Researcher: The target is an antibiotic biosynthesis monooxygenase from Alphaproteobacteria.

Target sequence: MKIIVGFFTTKPGKRADYLEAAREHLEKSRLDPDCLYIELVPMPDDPDRILLAEAFTSEEAHRRHEDTDHMRALWAVGPTLLSHVVIDNVISEQVQHIDERFG

Starting minibinder: SEEEEIEQNARDAVRAARVLYDGSGSPEILAYQLRLFVNHPQVPRALAERVLRALAEEPDEVGPVARRLLAFLRAR

Predicted starting complex, target first:
């Protein structure tokens, strides 16, 4: 099982645009039987913050998910709408921490 | 073994729930995500129960959320 928690900060005023850009990605990901859940949740207290929560049956299943056309399409536009991405991959009790900023 | 895999998956899910709550500050978001996990057809009841029992011991708002969901799981 691979579990992912992310904290995304959008550029000012871009949260709705990012959520719309991600819509197809979320819909198609939920069709994958190895995707237990995938959600982008707008944070109620910060108009520029989104929580990412997802889980997959295995690390291999998550790698296949990352290698999809809809994942590539989202990440082609993502850095133009996001300013900061923090991702924690939880595997075998360890947390792989990813912290990226975009200009 | 299967028991070791369930134990490992439970520890991973417990850690992830802690990261989720600490980063969001929201017991409501935590409850929503735990409900999605617990109710998923590919999540064994033994795994769901072990995760919720471990989280029920947490001293902050995580504890009450997990206890409520554990009671719901056991009522089914």
């Amino acid at each position: 099982m691979k579990i992912i928690v992310g904290f995304f900060t959008t550029k000012p005023g871009k949260r709705a645009d990012y959520l719309e850009a991600a819509r197809e990605h979320l819909e198609k990901s939920r069709l994958d039987p190895d995707c237990l859940y995938i959600e982008l949740v707008p944070m109620p207290d910060d108009p520029d913050r989104i929580l990412l929560a997802e889980a997959f049956t295995s690390e291999e299943a998550h790698r296949r998910h990352e290698d999809t056309d809809h994942m590539r399409a989202l990440w082609a536009v993502g850095p133009t709408l996001l300013s900061h991405v923090v991702i924690d991959n939880v595997i075998s009790e360890q947390v792989q921490h990813i912290d990226e900023r975009f200009g | 073994s299967e028991e070791e895999e369930i134990e490992q998956n439970a520890r991973d899910a417990v850690r992830a729930a802690r990261v989720l709550y600490d980063g969001s500050g929201s017991p409501e978001i935590l409850a929503y995500q735990l409900r999605l996990f617990v109710n998923h057809p590919q999540v064994p009841r033994a795994l769901a129960e072990r995760v919720l029992r471990a989280l029920a011991e947490e001293p902050d708002e995580v504890g009450p959320v997990a206890r409520r969901l554990l009671a719901f799981l056991r009522a089914r």

Modeller: All the structures and outcomes here are computed predictions, not experimental measurements.

Researcher: What is the expected effect on binding of Q8->R together with R15->K in the binder?

Modeller: Essentially none, so the starting sequence remains the working design. Both positions lie in the binder's first helix. Q8 rests against the target's S92, whereas arginine finds no lasting partner. Lysine at 15 keeps the packing against the target's V90 and V95 but drops a hydrogen bond to the backbone of its E93. The lost contacts seem to count for little.

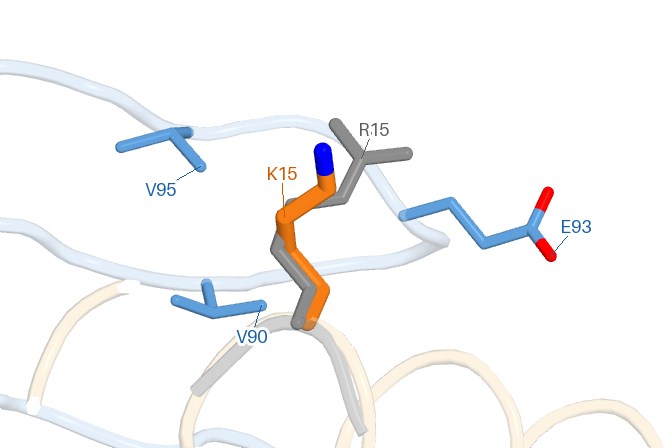
R15->K, with the old side chain in gray, the new one in orange and target residues V90, E93 and V95 in blue. Only one of the repeated predictions is pictured each time, with dashes for its possible hydrogen bonds; the text goes by what most predictions agree on, which may be fewer bonds.

Researcher: Is predicted binding stronger or weaker for the F37->D mutant?

Modeller: Much weaker. F37, in the binder's second helix, lies against the target's M1 and Y37, and with aspartate the binder cannot be placed reliably. A short, charged side chain is probably a poor replacement for a ring that covers those largely nonpolar groups.

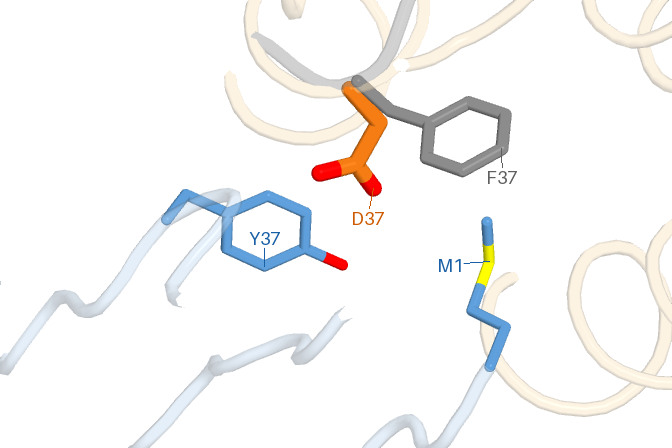
F37->D, overlaid on the working design's pose, with target residues M1 and Y37.

Researcher: Does the Q42->V mutant bind more tightly or more loosely than the working design?

Modeller: More loosely, according to the prediction. Q42 sits in a binder loop and hydrogen bonds to the backbone of the target's P33. With valine, the binding arrangement becomes uncertain. Valine cannot make that bond, but its branched shape may also suit the loop badly, and this mutant does not separate the two explanations.

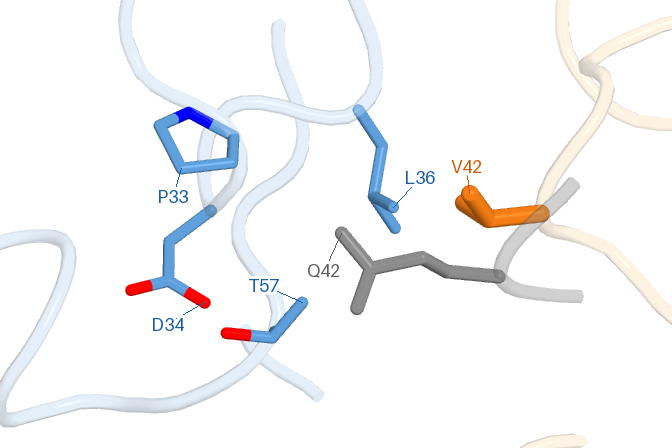
Q42->V near target residues P33, D34, L36 and T57.

Researcher: Does V19->I enhance binding?

Modeller: Yes, it is predicted to, and it enters the working design. Valine in the first helix contacts V5 and D88 on the target's strands. Isoleucine keeps both and also reaches the target's V95, while the binder's D12 gains contact with the target's I91. The extra carbon plausibly fills spare room while keeping the position hydrophobic.

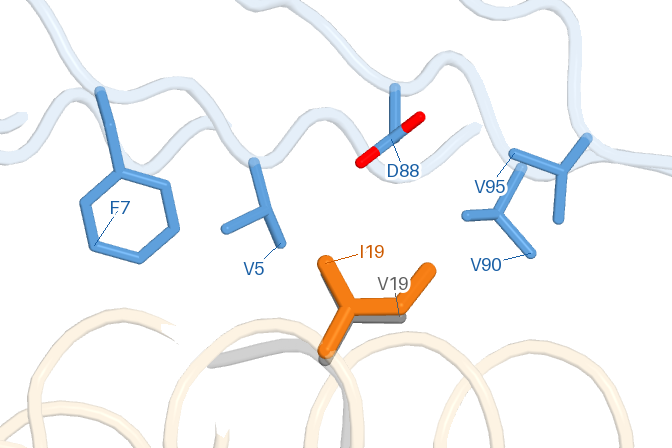
V19->I among target residues V5, F7, D88, V90 and V95.

Researcher: Does G23->I strengthen or weaken the complex?

Modeller: It greatly weakens the modelled complex. G23, in the first helix, only grazes the target's F7 and R49, and the isoleucine mutant has no dependable placement. Glycine has just a hydrogen for a side chain, so I infer that it allows a close approach that a bulky residue blocks.

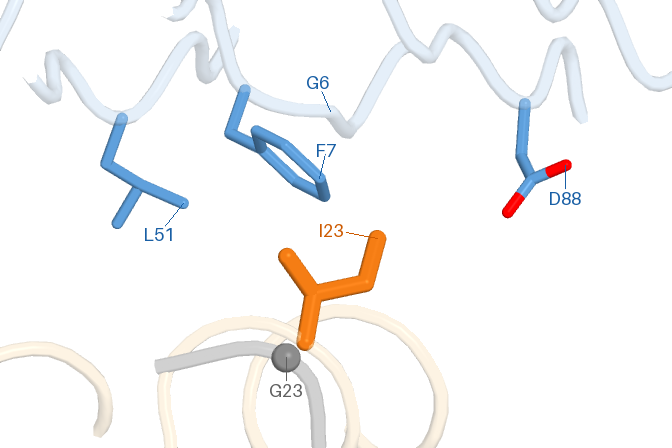
G23->I with target residues G6, F7, L51 and D88.

Researcher: What should D12->E with Q42->A do to binding?

Modeller: The pair is expected to diminish it. D12, in the first helix, hydrogen bonds to the target's backbone at S92 and E93. The longer glutamate adds contact with the target's M1 and I3 but loses the E93 bond. Alanine at 42 gives up the bond to the target's P33 and only brushes its L36. The binder's S24 also meets the target's M43, yet the added contacts evidently do not compensate. This mutant alone cannot show which substitution is responsible.

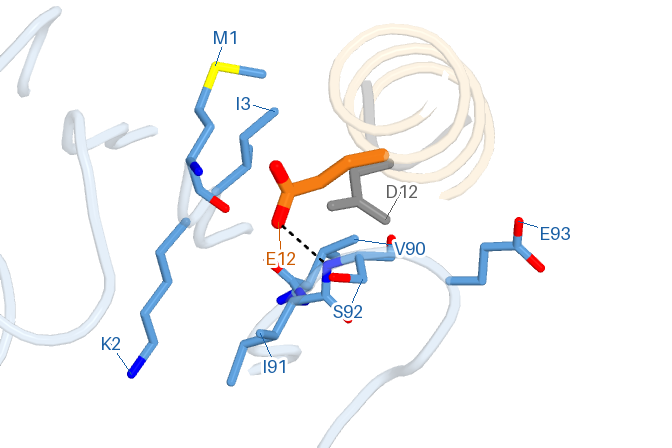
D12->E with target residues including M1, I3, S92 and E93.

Researcher: Stronger or weaker with R15->I and Y32->F?

Modeller: Much stronger in the prediction, and both are carried forward. In the working design R15 lies against the target's V90, and isoleucine contacts both V90 and E93. In the second helix, Y32 touches the target's E39, and phenylalanine adds its V41. The binder's Q33 also trades packing against the target's A53 for a hydrogen bond to its Y37. Both substitutions put less polar side chains beside target valines, which may explain the gain, but neither can be credited alone.

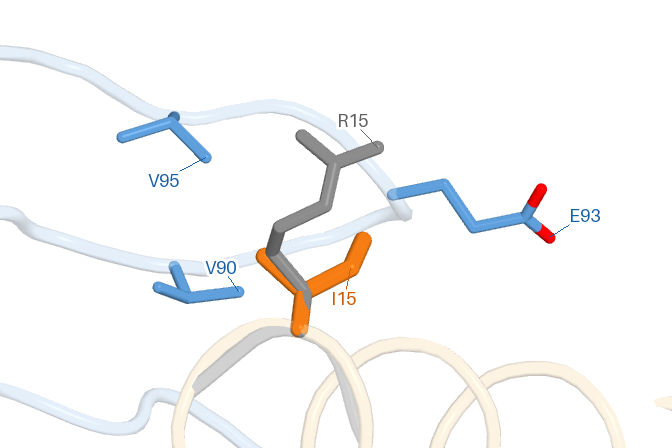
R15->I beside target residues V90, E93 and V95.

Researcher: With I19->E and I29->N, is binding tighter or looser than in the working design?

Modeller: It is predicted to be far looser. I19 sits against the target's V5, D88 and V95, while I29 in the second helix has only glancing contact with the target's P44 and L51. The mutant has no convincing bound arrangement. Glutamate would put a negative charge among valines and beside the acidic D88, a likely penalty, although the polar asparagine may contribute too.

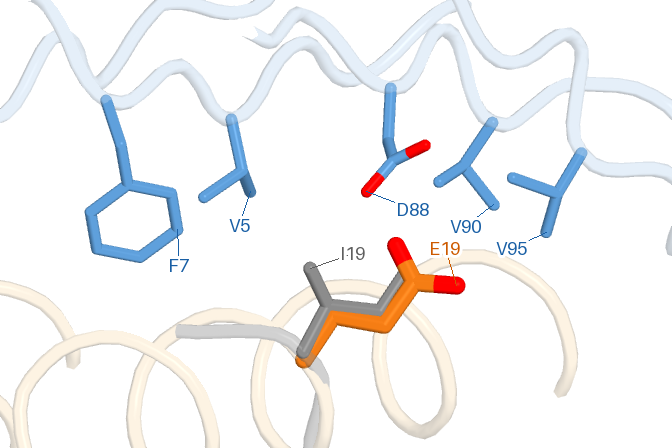
I19->E, overlaid on the working design's pose, with target residues including V5, D88 and V95.

Researcher: Does L36->P in the binder improve binding?

Modeller: No, it reduces predicted binding. This second-helix leucine spans the target's Y37 and E39, and proline keeps only Y37. The binder's Q33 also loses its hydrogen bond, and its F37 loses contact with the target's M1 and Y37. Proline lacks the backbone hydrogen that helical bonding needs, so a local distortion could explain why the neighbours suffer.

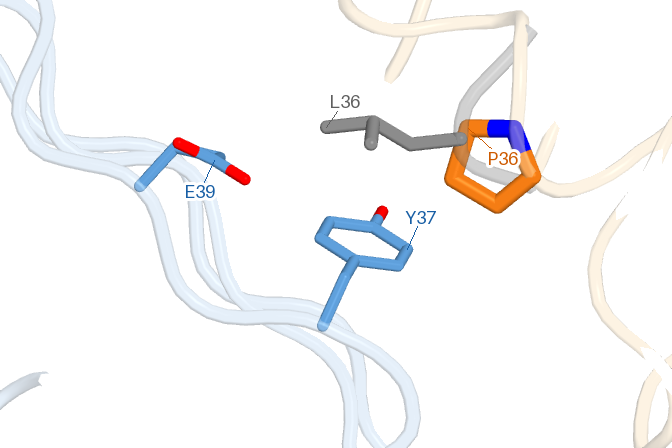
L36->P with target residues Y37 and E39.

Researcher: Is the complex strengthened or weakened by Q33->I?

Modeller: Strengthened, as computed, and I33 joins the working design. Glutamine in the second helix offers a hydrogen bond to the target's Y37. Isoleucine instead nestles against Y37, E39 and A53 on the target's strands. The binder's I29 gains contact with the target's L51, while the binder's H40 loses a hydrogen bond to the backbone of the target's L36. Nonpolar packing here appears to be worth more than the bonds given up.

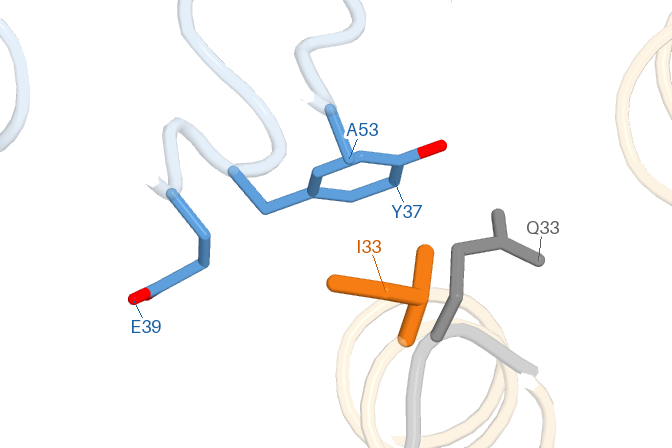
Q33->I with target residues Y37, E39 and A53.

Researcher: What effect is expected from N9->Q?

Modeller: No appreciable effect on binding is expected, so N9 stays. Asparagine in the first helix leans on the target's M1, and glutamine does the same with a longer reach to the same amide group. The binder's Q8 picks up contact with the target's E93, without evident benefit.

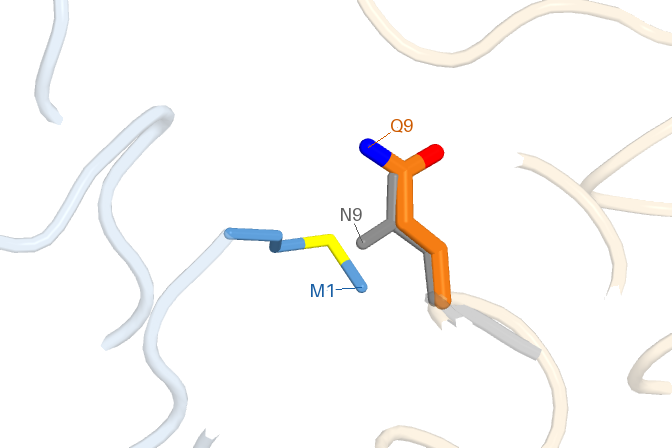
N9->Q beside target residue M1.

Researcher: Is binding stronger or weaker with L20->M and I33->K?

Modeller: Far weaker, by the prediction. L20 in the first helix rests on the target's V5 and L51, and I33 covers its Y37, E39 and A53. The mutant cannot be positioned with any certainty. Burying lysine's charge may be costly even with E39 nearby, and flexible methionine may fit less well than leucine, but their effects cannot be separated.

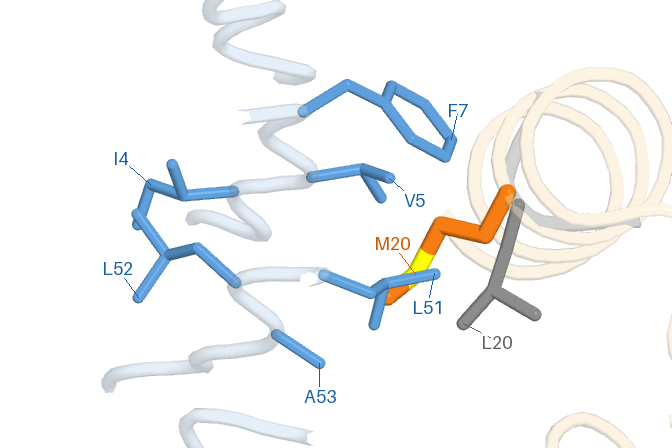
L20->M, overlaid on the working design's pose, with target residues including V5, F7, L51 and A53.

Researcher: Does Q42->A on its own make the binder hold more tightly or more loosely?

Modeller: Neither; it is predicted to bind about as well, and Q42 is kept. Alanine loses the hydrogen bond to the target's P33 and scarcely reaches its L36 and T57, so that bond seems dispensable. This suggests that valine's trouble at 42 lies in its shape, and that D12->E is the likelier cause of the loss when paired with Q42->A. Both inferences are tentative, because the working design has changed since those mutants.

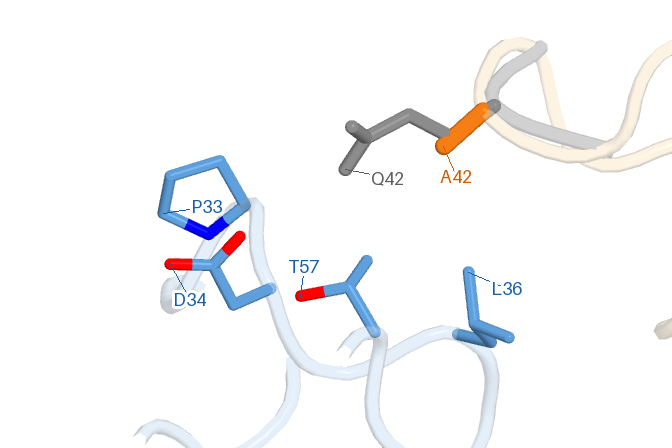
Q42->A near target residues P33, D34, L36 and T57.

Researcher: Does R11->N enhance binding?

Modeller: No, predicted binding is about the same, and R11 stays. Arginine in the first helix lies against the target's E93 and forms a salt bridge with it. Asparagine keeps the contact and makes a hydrogen bond instead, while the binder's Q8 also reaches E93. A neutral polar partner apparently serves this glutamate about as well as a charged one.

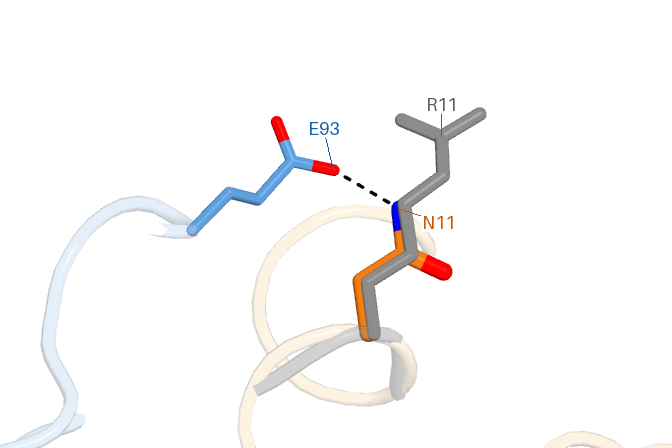
R11->N beside target residue E93.

Researcher: Does N9->D strengthen or weaken the complex?

Modeller: It does neither in the prediction, so it is not carried forward. Aspartate keeps the contact with the target's M1 and adds a hydrogen bond to its backbone. The cost of drawing a charged group away from water may offset that bond, but the contacts alone do not explain the lack of gain.

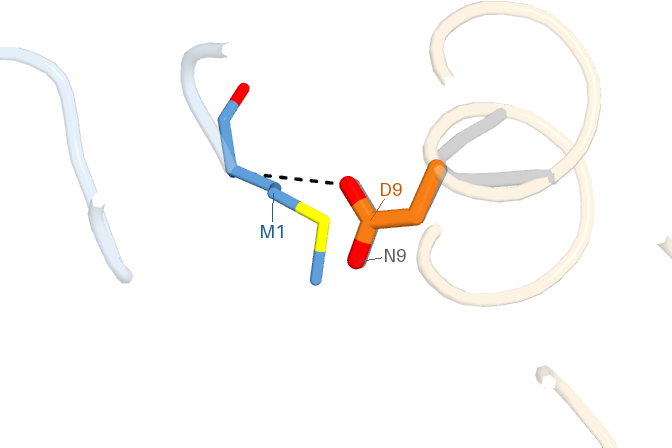
N9->D beside target residue M1.

Researcher: How is N9->W expected to affect binding?

Modeller: It is expected to diminish binding. Tryptophan still touches the target's M1 and extends to its T57. Elsewhere, the binder's I29 gains the target's M43, while the binder's F32 loses the target's V41. These changes on the second helix suggest that the large ring shifts how the binder sits.

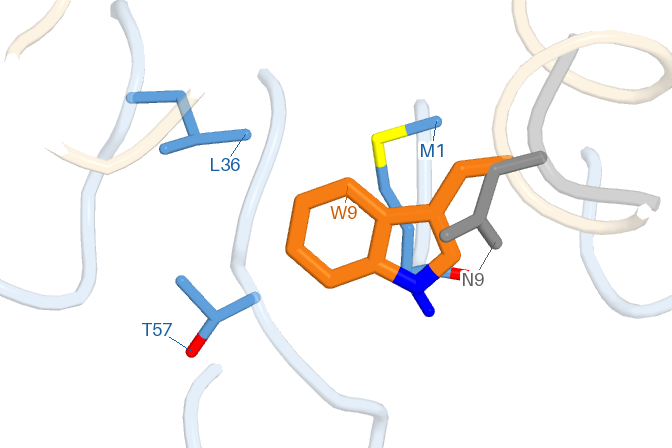
N9->W with target residues M1, L36 and T57.

Researcher: And N9->T: stronger or weaker?

Modeller: Neither; computed binding is about equal, and the working design keeps N9. Threonine contacts the target's M1 just as asparagine does. Taken with glutamine, aspartate and tryptophan, this suggests a position that accepts various modest polar side chains but copes less well with bulk.

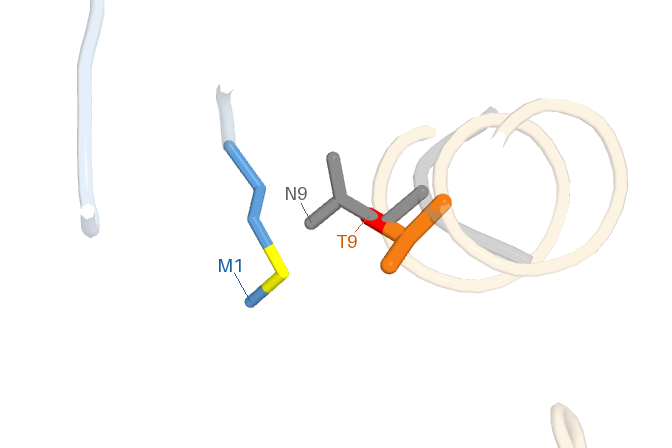
N9->T beside target residue M1.

Researcher: Does the mutant with L20->Y and I33->Y bind more tightly or more loosely than the working design?

Modeller: Far more loosely, the prediction says. Y20 keeps the target's V5 and L51, adds its F7 and A53, and hydrogen bonds to its backbone at L52. Y33 bonds to the target's Y37 but loses isoleucine's packing. The binder's S24, I29 and H40 gain interactions with the target's F7, M43 and L36, respectively, while the binder's D12, I29 and F32 lose the target's I91, V41 and E39. Two large rings probably force a poorer fit despite the new contacts, though neither can be blamed alone.

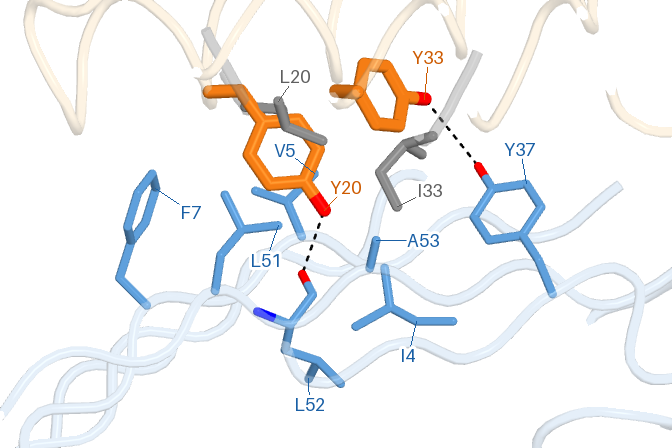
L20->Y and I33->Y with target residues including V5, F7, Y37, L51, L52 and A53.

Researcher: Which design is best overall?

Modeller: The one carrying R15->I, V19->I, Y32->F and Q33->I. It is predicted to bind far better than the start, and its interface is modelled with confidence.

Final sequence: SEEEEIEQNARDAVIAARILYDGSGSPEILAFILRLFVNHPQVPRALAERVLRALAEEPDEVGPVARRLLAFLRAR

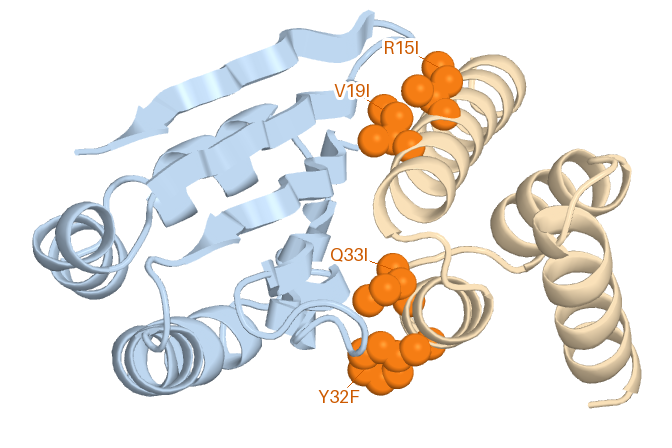
The whole final complex, with the target in pale blue, the binder in pale orange and the side chains that differ from the start as orange spheres.

Researcher: What does this target want from a binder?

Modeller: The predictions favor two helices laying closely fitted hydrophobic side chains across the target's strands. On the first, I15 meets the target's V90, I19 its V5, D88 and V95, and L20 its V5 and L51. On the second, F32 meets the target's E39 and V41, I33 and L36 its Y37 and E39, and F37 its M1 and Y37. Positions 19, 33, 36 and 37 have support from single substitutions, whereas 15, 20 and 32 are judged only in pairs.

Among the binder's polar positions, the predictions tentatively favor keeping D12, which bonds to the target's backbone at S92 and E93. There is more freedom elsewhere: 9 accepts modest polar residues, 11 accepts asparagine and 42 accepts alanine.

They disfavor charge at 37 and probably at 19 and 33, proline at 36, valine at 42, and bulk in the form of isoleucine at 23, tryptophan at 9 or paired tyrosines at 20 and 33. Nonpolar side chains of fitting size appear to matter more than additional hydrogen bonds.